# Side-chain replacements in a minibinder against a DUF1127 protein

The target was a DUF1127 domain-containing protein from Roseobacteraceae, and the sequence used may represent a single domain of it.

Target sequence: MTAITHTRPHFLHGTFAALAGVRARFAENRRRNAAYNKTFNELSAMTSRDLADIGLNRFDIPRIAAEAADMK

Its site was mostly helical and combined nonpolar side chains with acidic and basic ones. A 79-residue minibinder was modelled against it.

Starting binder sequence: HEEEEEEAEEAEEEEEGGEGGRERRRRRKIRIIRMKIMINTLQIRRILASPLPPGEKLALLARIISSMKENVALLLALQ

Structure prediction before any mutation:
Amino acid sequence: MTAITHTRPHFLHGTFAALAGVRARFAENRRRNAAYNKTFNELSAMTSRDLADIGLNRFDIPRIAAEAADMK
Amino acid sequence: HEEEEEEAEEAEEEEEGGEGGRERRRRRKIRIIRMKIMINTLQIRRILASPLPPGEKLALLARIISSMKENVALLLALQ
Repeated sequence: MTAITHTRPHFLHGTFAALAGVRARFAENRRRNAAYNKTFNELSAMTSRDLADIGLNRFDIPRIAAEAADMK
Repeated sequence: HEEEEEEAEEAEEEEEGGEGGRERRRRRKIRIIRMKIMINTLQIRRILASPLPPGEKLALLARIISSMKENVALLLALQ
């Protein structure tokens, strides 16, 4: 009965896991930046009446865009 | 016979004015309403995460959910 030796390539496993983590963080940061800019631009294009209808004024736009960027 | 392509191109150009304008206005309305729904969603998350007493949270949530229902109904009517 030969034991299945999952010789984890431990010297490579840590490296690949670290690279995957870095790439995932870059992808998430790009998504967040894109979401921020999209929300900021769309809110800035709305009229003051439209903003007031949803309970916002123009000074809220940067905060709301940042919150939208944190949505998943 | 070489003139057939030119006639087809001219016919396509004349259709853009009316339908293109209505579609652009409809898509703009849809974008605005979707943005309102997204904002209401953010407000709900902010209220739930706040240190407010539960009774105040429920009162604020009820108002925002009512607004969201109206906006969702408008969105569905436009699609």

The starting binder presented its second helix to target L43, M46, I54, L56, I64, A68 and M71, with the charged target residues E42, D50, D53, R63 and E67 around them. All structures and effects described here were computed, not measured, and came from a prediction model's assessment of the interface. Each candidate was built from the running best and compared with it. Replacements always refer to the binder.

## Candidate 1: T41S, L42F and R46N

All three replacements fell in helix 2. Binder T41 grazed target M71, binder L42 rested against target E67, A68 and M71, and binder R46 lay near the like-charged target R63. The modelled interaction got weaker, and the starting design remained the running best.

The binder could no longer be placed reliably, so no new contacts could be assigned. A rigid phenyl ring may have fitted poorly where leucine had sat, but the other replacements could also have contributed.

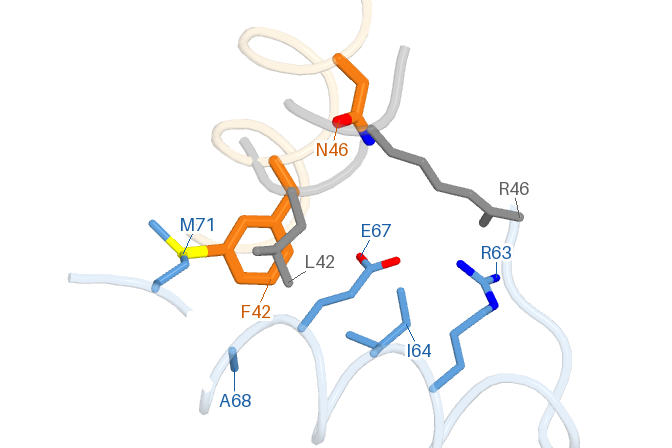
L42F and R46N with target R63, I64, E67, A68 and M71, showing old side chains in gray, new ones in orange and target residues in blue. These views use one predicted model apiece and draw its polar contacts as dashes; some don't hold up in repeat predictions, and the text doesn't count them.

## Candidate 2: E2D and N40Q

Neither binder E2, in helix 1, nor binder N40, in helix 2, had a persistent contact with the target. With both replaced, predicted affinity increased, and this candidate became the running best.

Binder D2 stayed out of the interface, whereas Q40 reached target I54. Contacts of binder I39 with target L56 and of binder R45 with target M71 were lost. Glutamine is one methylene longer than asparagine and better suited to a helix, so it plausibly supplied the gain, although it was not tested alone.

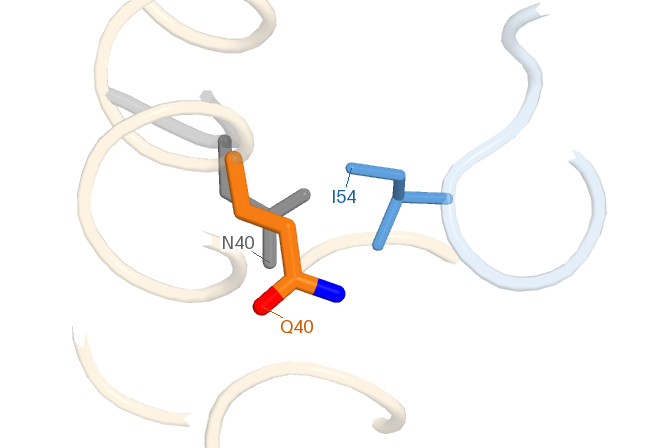
N40Q beside target I54.

## Candidate 3: R31L and R46F

Two arginines in helix 2 gave way to nonpolar residues. Binder R31 had brushed target E42, while R46, still near target R63, formed a salt bridge with target E67 in the running best. The candidate came out far behind in the prediction.

Binder L31 made no lasting contact, and F46 lay against target E67 with no charge to offer it. Binder M38 also lost target A68, and binder I39 lost target I64. The aromatic ring may have disturbed the neighboring nonpolar packing, but its effect could not be separated from that of R31L.

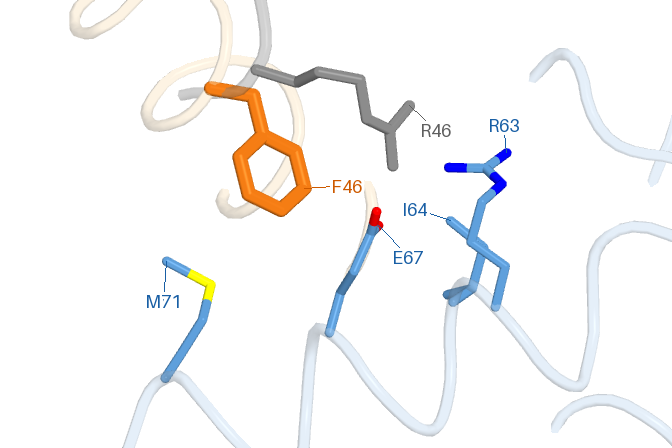
R46F with target R63, I64, E67 and M71.

## Candidate 4: K36I, R45T and R46F

Binder K36, in helix 2, lay along target M46 and I54 and formed salt bridges with target D50 and D53. Binder R45 only skimmed target M71, and R46 paired with target E67. The modelled interface deteriorated sharply.

The binder adopted a different pose, in which I36 met target I64 and neither T45 nor F46 held a contact. Lysine offers both a hydrocarbon stem and a charged tip, and losing that match to the target's aspartates may have helped displace the helix.

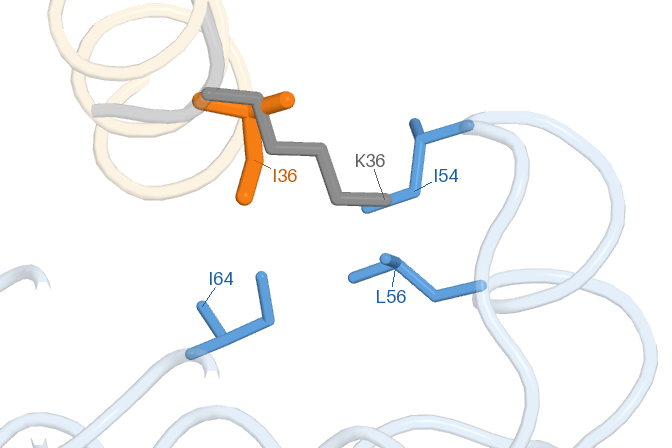
K36I with target I54, L56 and I64, the old binder superimposed on the new pose.

## Candidate 5: N71H

Binder N71, in helix 3, had no regular partner on the target. Its replacement by histidine strengthened the modelled interaction and was carried forward with E2D and N40Q.

Binder H71 formed a hydrogen bond with target D53. As the only change, it could be credited with the gain. The imidazole probably reached a carboxylate that the shorter amide could not, adding an attachment outside helix 2.

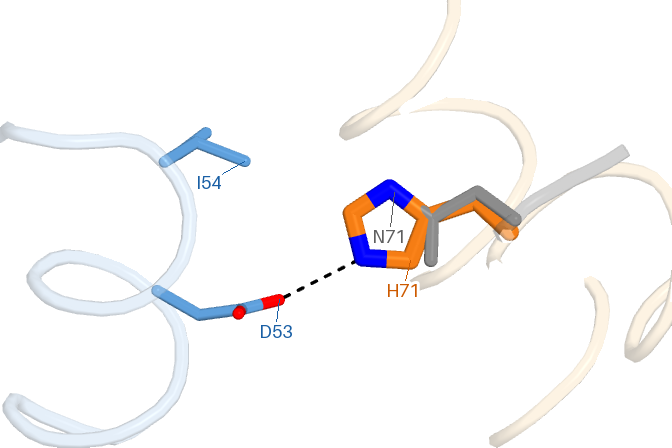
N71H near target D53 and I54.

## Candidate 6: E3D, E15A and I32T

Binder E3 and E15 sat in helix 1, clear of the target, while I32 in helix 2 touched target M46. Predicted affinity was essentially unchanged, and the replacements were not kept.

Binder D3 and A15 remained outside the interface. T32 kept the contact with target M46 and added one with target D50, so this position appeared to accept a smaller, more polar residue without profiting from it.

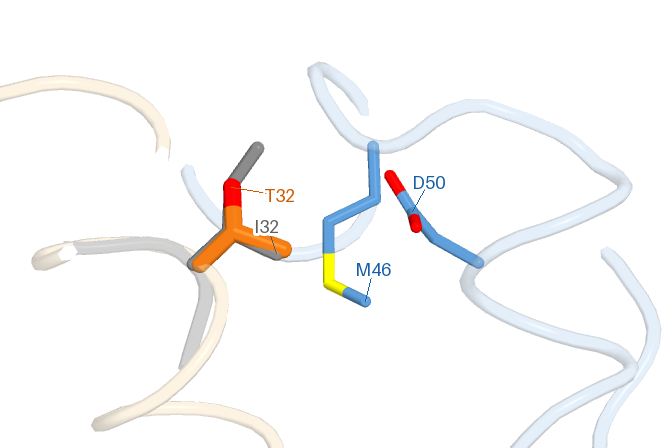
I32T with target M46 and D50.

## Candidate 7: E3D and R46E

The replacement of the noncontacting binder E3 was paired here with a charge reversal at binder R46, which lay between target R63 and its salt-bridge partner, target E67. The candidate came out level with the running best and was set aside.

Binder D3 again made no contact. E46 formed a salt bridge with target R63 but now sat near the like charge of target E67. Either sign thus met both attraction and repulsion, which may explain the even result.

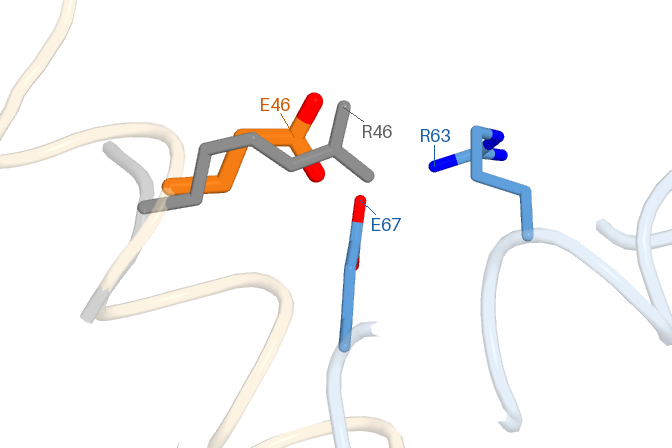
R46E with target R63 and E67.

## Candidate 8: L42I and Q43P

Binder L42 contacted target E67, A68 and M71, and the adjacent Q43 hydrogen-bonded to the backbone of target I54. After both were replaced, the modelled interaction became much weaker.

No dependable binding mode emerged. Proline cannot make glutamine's side-chain hydrogen bond and tends to break helices, making it the likelier cause. The β-branched isoleucine may also have fitted less well than leucine.

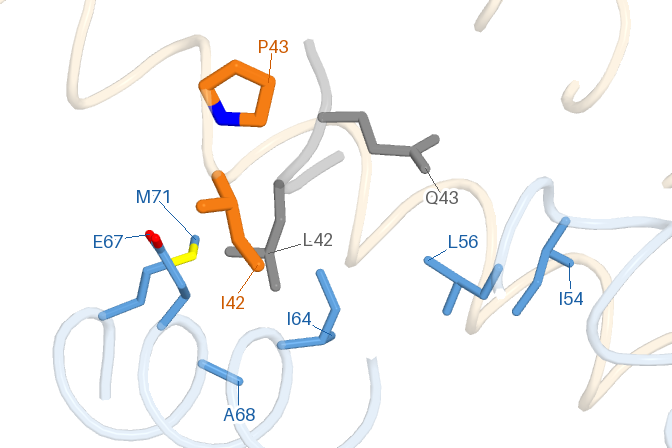
L42I and Q43P with target I54, L56, I64, E67, A68 and M71.

## Candidate 9: M35K, K36H and Q43V

Binder M35, in helix 2, nestled against target T39, E42 and L43. Binder K36 engaged target M46, D50, D53 and I54, and Q43 held the backbone of target I54. Predicted affinity decreased steeply.

The model did not settle on a position for the binder. Lysine brought a charge to a partly nonpolar patch, histidine lacked lysine's reach and dependable charge, and valine had no side-chain hydrogen bond to give. Any of these could have been responsible.

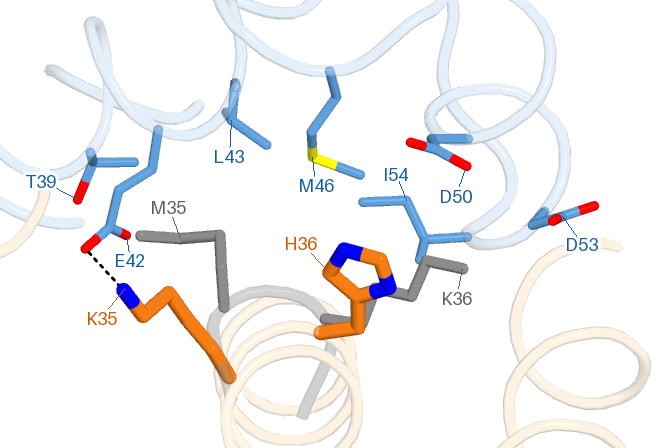
M35K and K36H with target T39, E42, L43, M46, D50, D53 and I54.

## Candidate 10: R46D

Binder R46, salt-bridged to target E67 and close to target R63, was replaced on its own by aspartate. The modelled interface neither improved nor deteriorated appreciably, so arginine stayed.

Binder D46 lay near the like-charged target E67 and formed no salt bridge. This suggested that ion pairing here contributed little overall, and that loss of the bridge alone was unlikely to explain the earlier results with asparagine and phenylalanine.

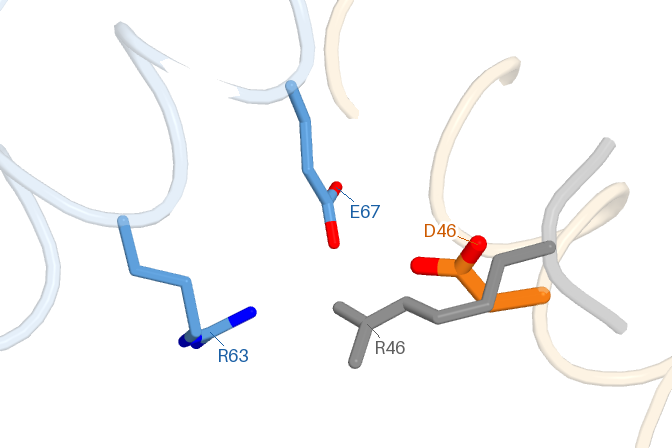
R46D with target R63 and E67.

## Candidate 11: G20A, M38F and I39V

Within helix 2, binder G20 made no target contact, M38 touched target A68, and I39 sat among target L43, I54 and I64. This candidate came out ahead in the prediction and became the running best.

Binder F38 covered both target A68 and M71, V39 retained the partners of isoleucine, and binder R45 regained target M71. A20 stayed off the interface. The broad ring may have filled the nonpolar surface better, with valine easing the fit and alanine steadying the helix, but no replacement was tested separately.

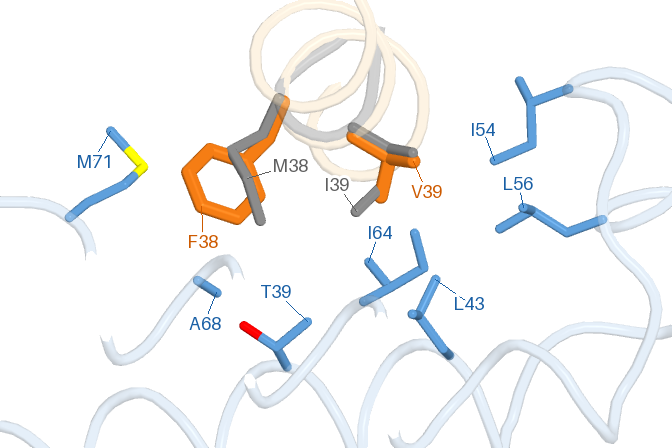
M38F and I39V with target T39, L43, I54, L56, I64, A68 and M71.

## Candidate 12: E6V

Binder E6, in helix 1, did not engage the target. Exchanging it for valine left predicted affinity about where it was, and the change was dropped.

Binder V6 made no contact either, so the added nonpolar surface presumably had nothing on the target to cover.

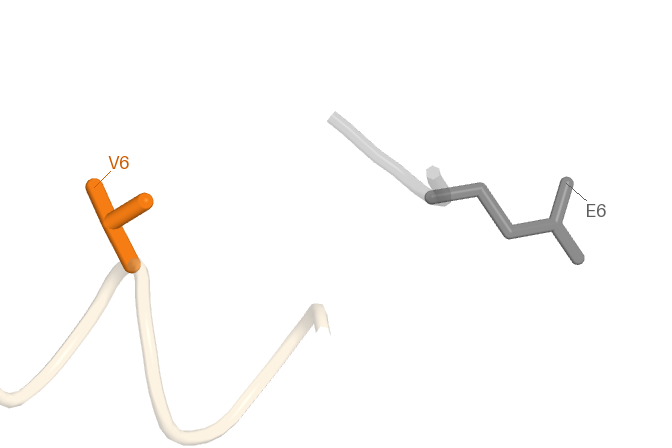
E6V, with the old binder superimposed on the new pose and no target residue near enough to draw.

## Candidate 13: D2L and K36I

Binder D2 lay outside the interface, whereas K36 touched target M46 and I54 and paired with target D50 and D53. The modelled interaction weakened greatly.

The placement of the binder became uncertain. Because position 2 had no target contact, K36I was the more plausible cause, although an indirect effect of D2L was not excluded. Isoleucine could supply nonpolar contact but no positive charge for the aspartates.

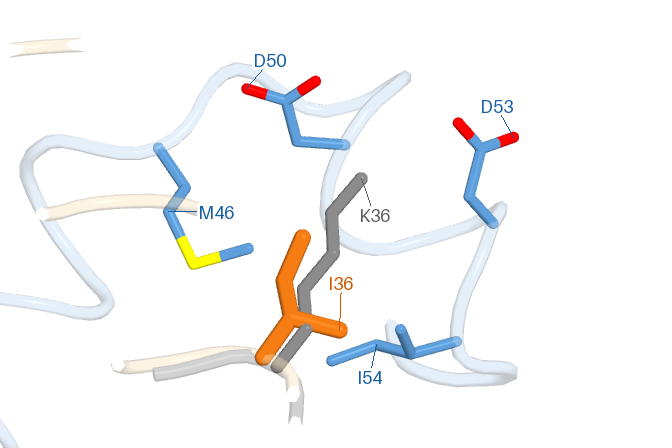
K36I with target M46, D50, D53 and I54.

## Candidate 14: K36L, Q40W and Q43W

Binder K36 bridged to target D50 and D53, Q40 leaned on target I54, and Q43 hydrogen-bonded to the backbone of that same isoleucine. With all three replaced, the candidate fell far behind in the prediction.

No reliable complex was obtained. Leucine could not form the salt bridges, and the bulky indoles may have crowded target I54. Nonpolar bulk seemed a poor substitute for these polar side chains, though the individual effects were unresolved.

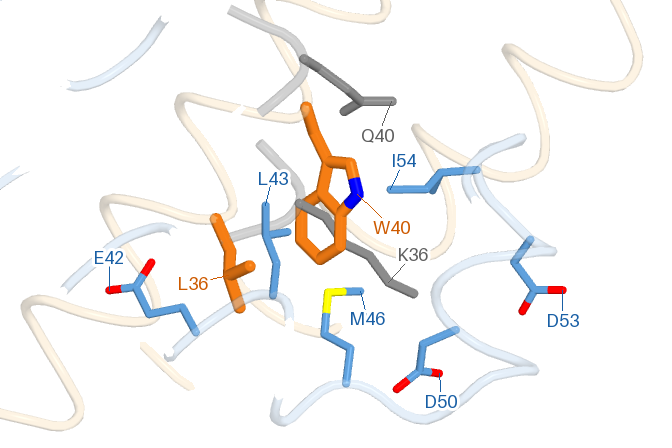
K36L and Q40W with target E42, L43, M46, D50, D53 and I54.

## Candidate 15: E9L, E10D and V72I

Binder E9 and E10, in helix 1, and V72, in helix 3, all lacked a consistent target contact. The modelled interface held steady, and the running best was retained.

None of the new side chains engaged the target, including binder I72 next to the hydrogen-bonding H71. That probably accounted for the lack of effect.

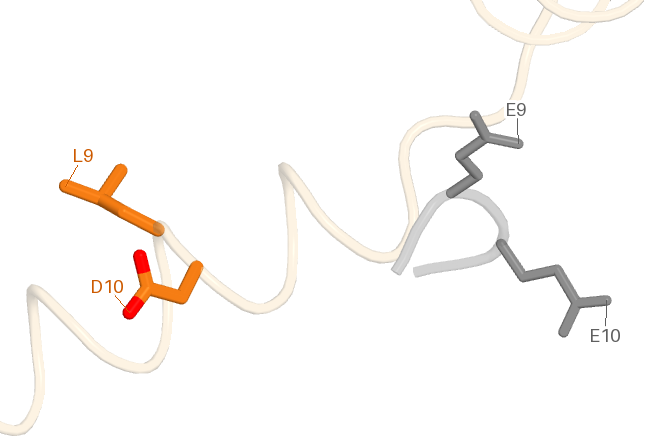
E9L and E10D, with the old binder superimposed on the new pose and no target residue within drawing range.

## Candidate 16: R28L

Binder R28, in helix 2, made only glancing contact with target A45. Leucine in its place gave much the same predicted affinity and was not adopted.

Binder L28 no longer touched the target consistently, suggesting that the marginal contact had contributed little.

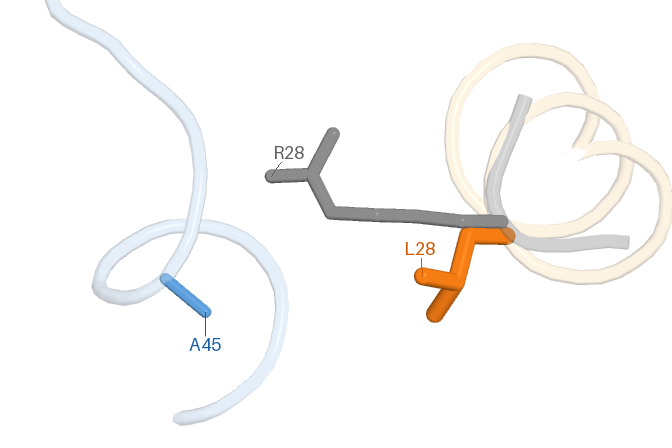
R28L near target A45.

## The final design and what the target favored

The overall best was candidate 11, which carried E2D, G20A, M38F, I39V, N40Q and N71H. Its interface was modelled with confidence, and it came out far ahead of the starting design in the prediction.

Final binder sequence: HDEEEEEAEEAEEEEEGGEAGRERRRRRKIRIIRMKIFVQTLQIRRILASPLPPGEKLALLARIISSMKEHVALLLALQ

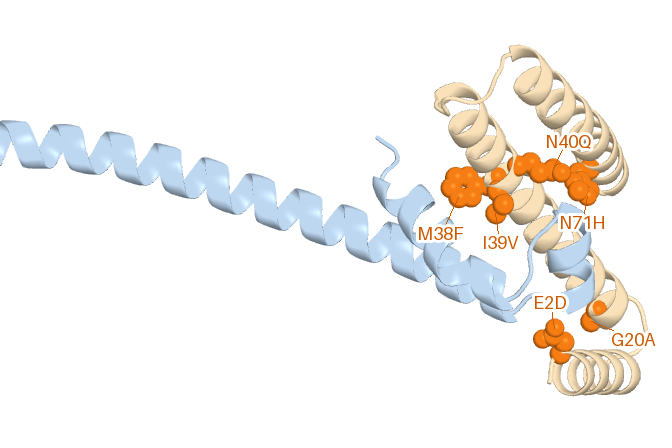
The final complex, with the target in pale blue, the binder in pale orange and side chains that differ from the start as orange spheres.

The predictions favored a nonpolar face on binder helix 2, with M35 against target E42 and L43, a compact V39 among target L43, I54 and I64, and F38 and L42 over target A68 and M71. Around that face they favored polar residues with sufficient reach. Binder K36 paired with target D50 and D53, Q40 touched target I54, Q43 bonded to its backbone, and H71 added a hydrogen bond to target D53 from helix 3. Of these, only H71 was tested in isolation.

Binder position 46 accepted either charge, and the replacements at positions 3, 6, 9, 10, 15, 28, 32 and 72 made little predicted difference. Every candidate that replaced binder K36, L42 or Q43, or put phenylalanine at position 46, came out behind, always with other changes present. The predictions therefore favored keeping the lysine, leucine and glutamine, and avoiding proline within the contact helix or nonpolar replacements where the target offered its aspartates and exposed backbone.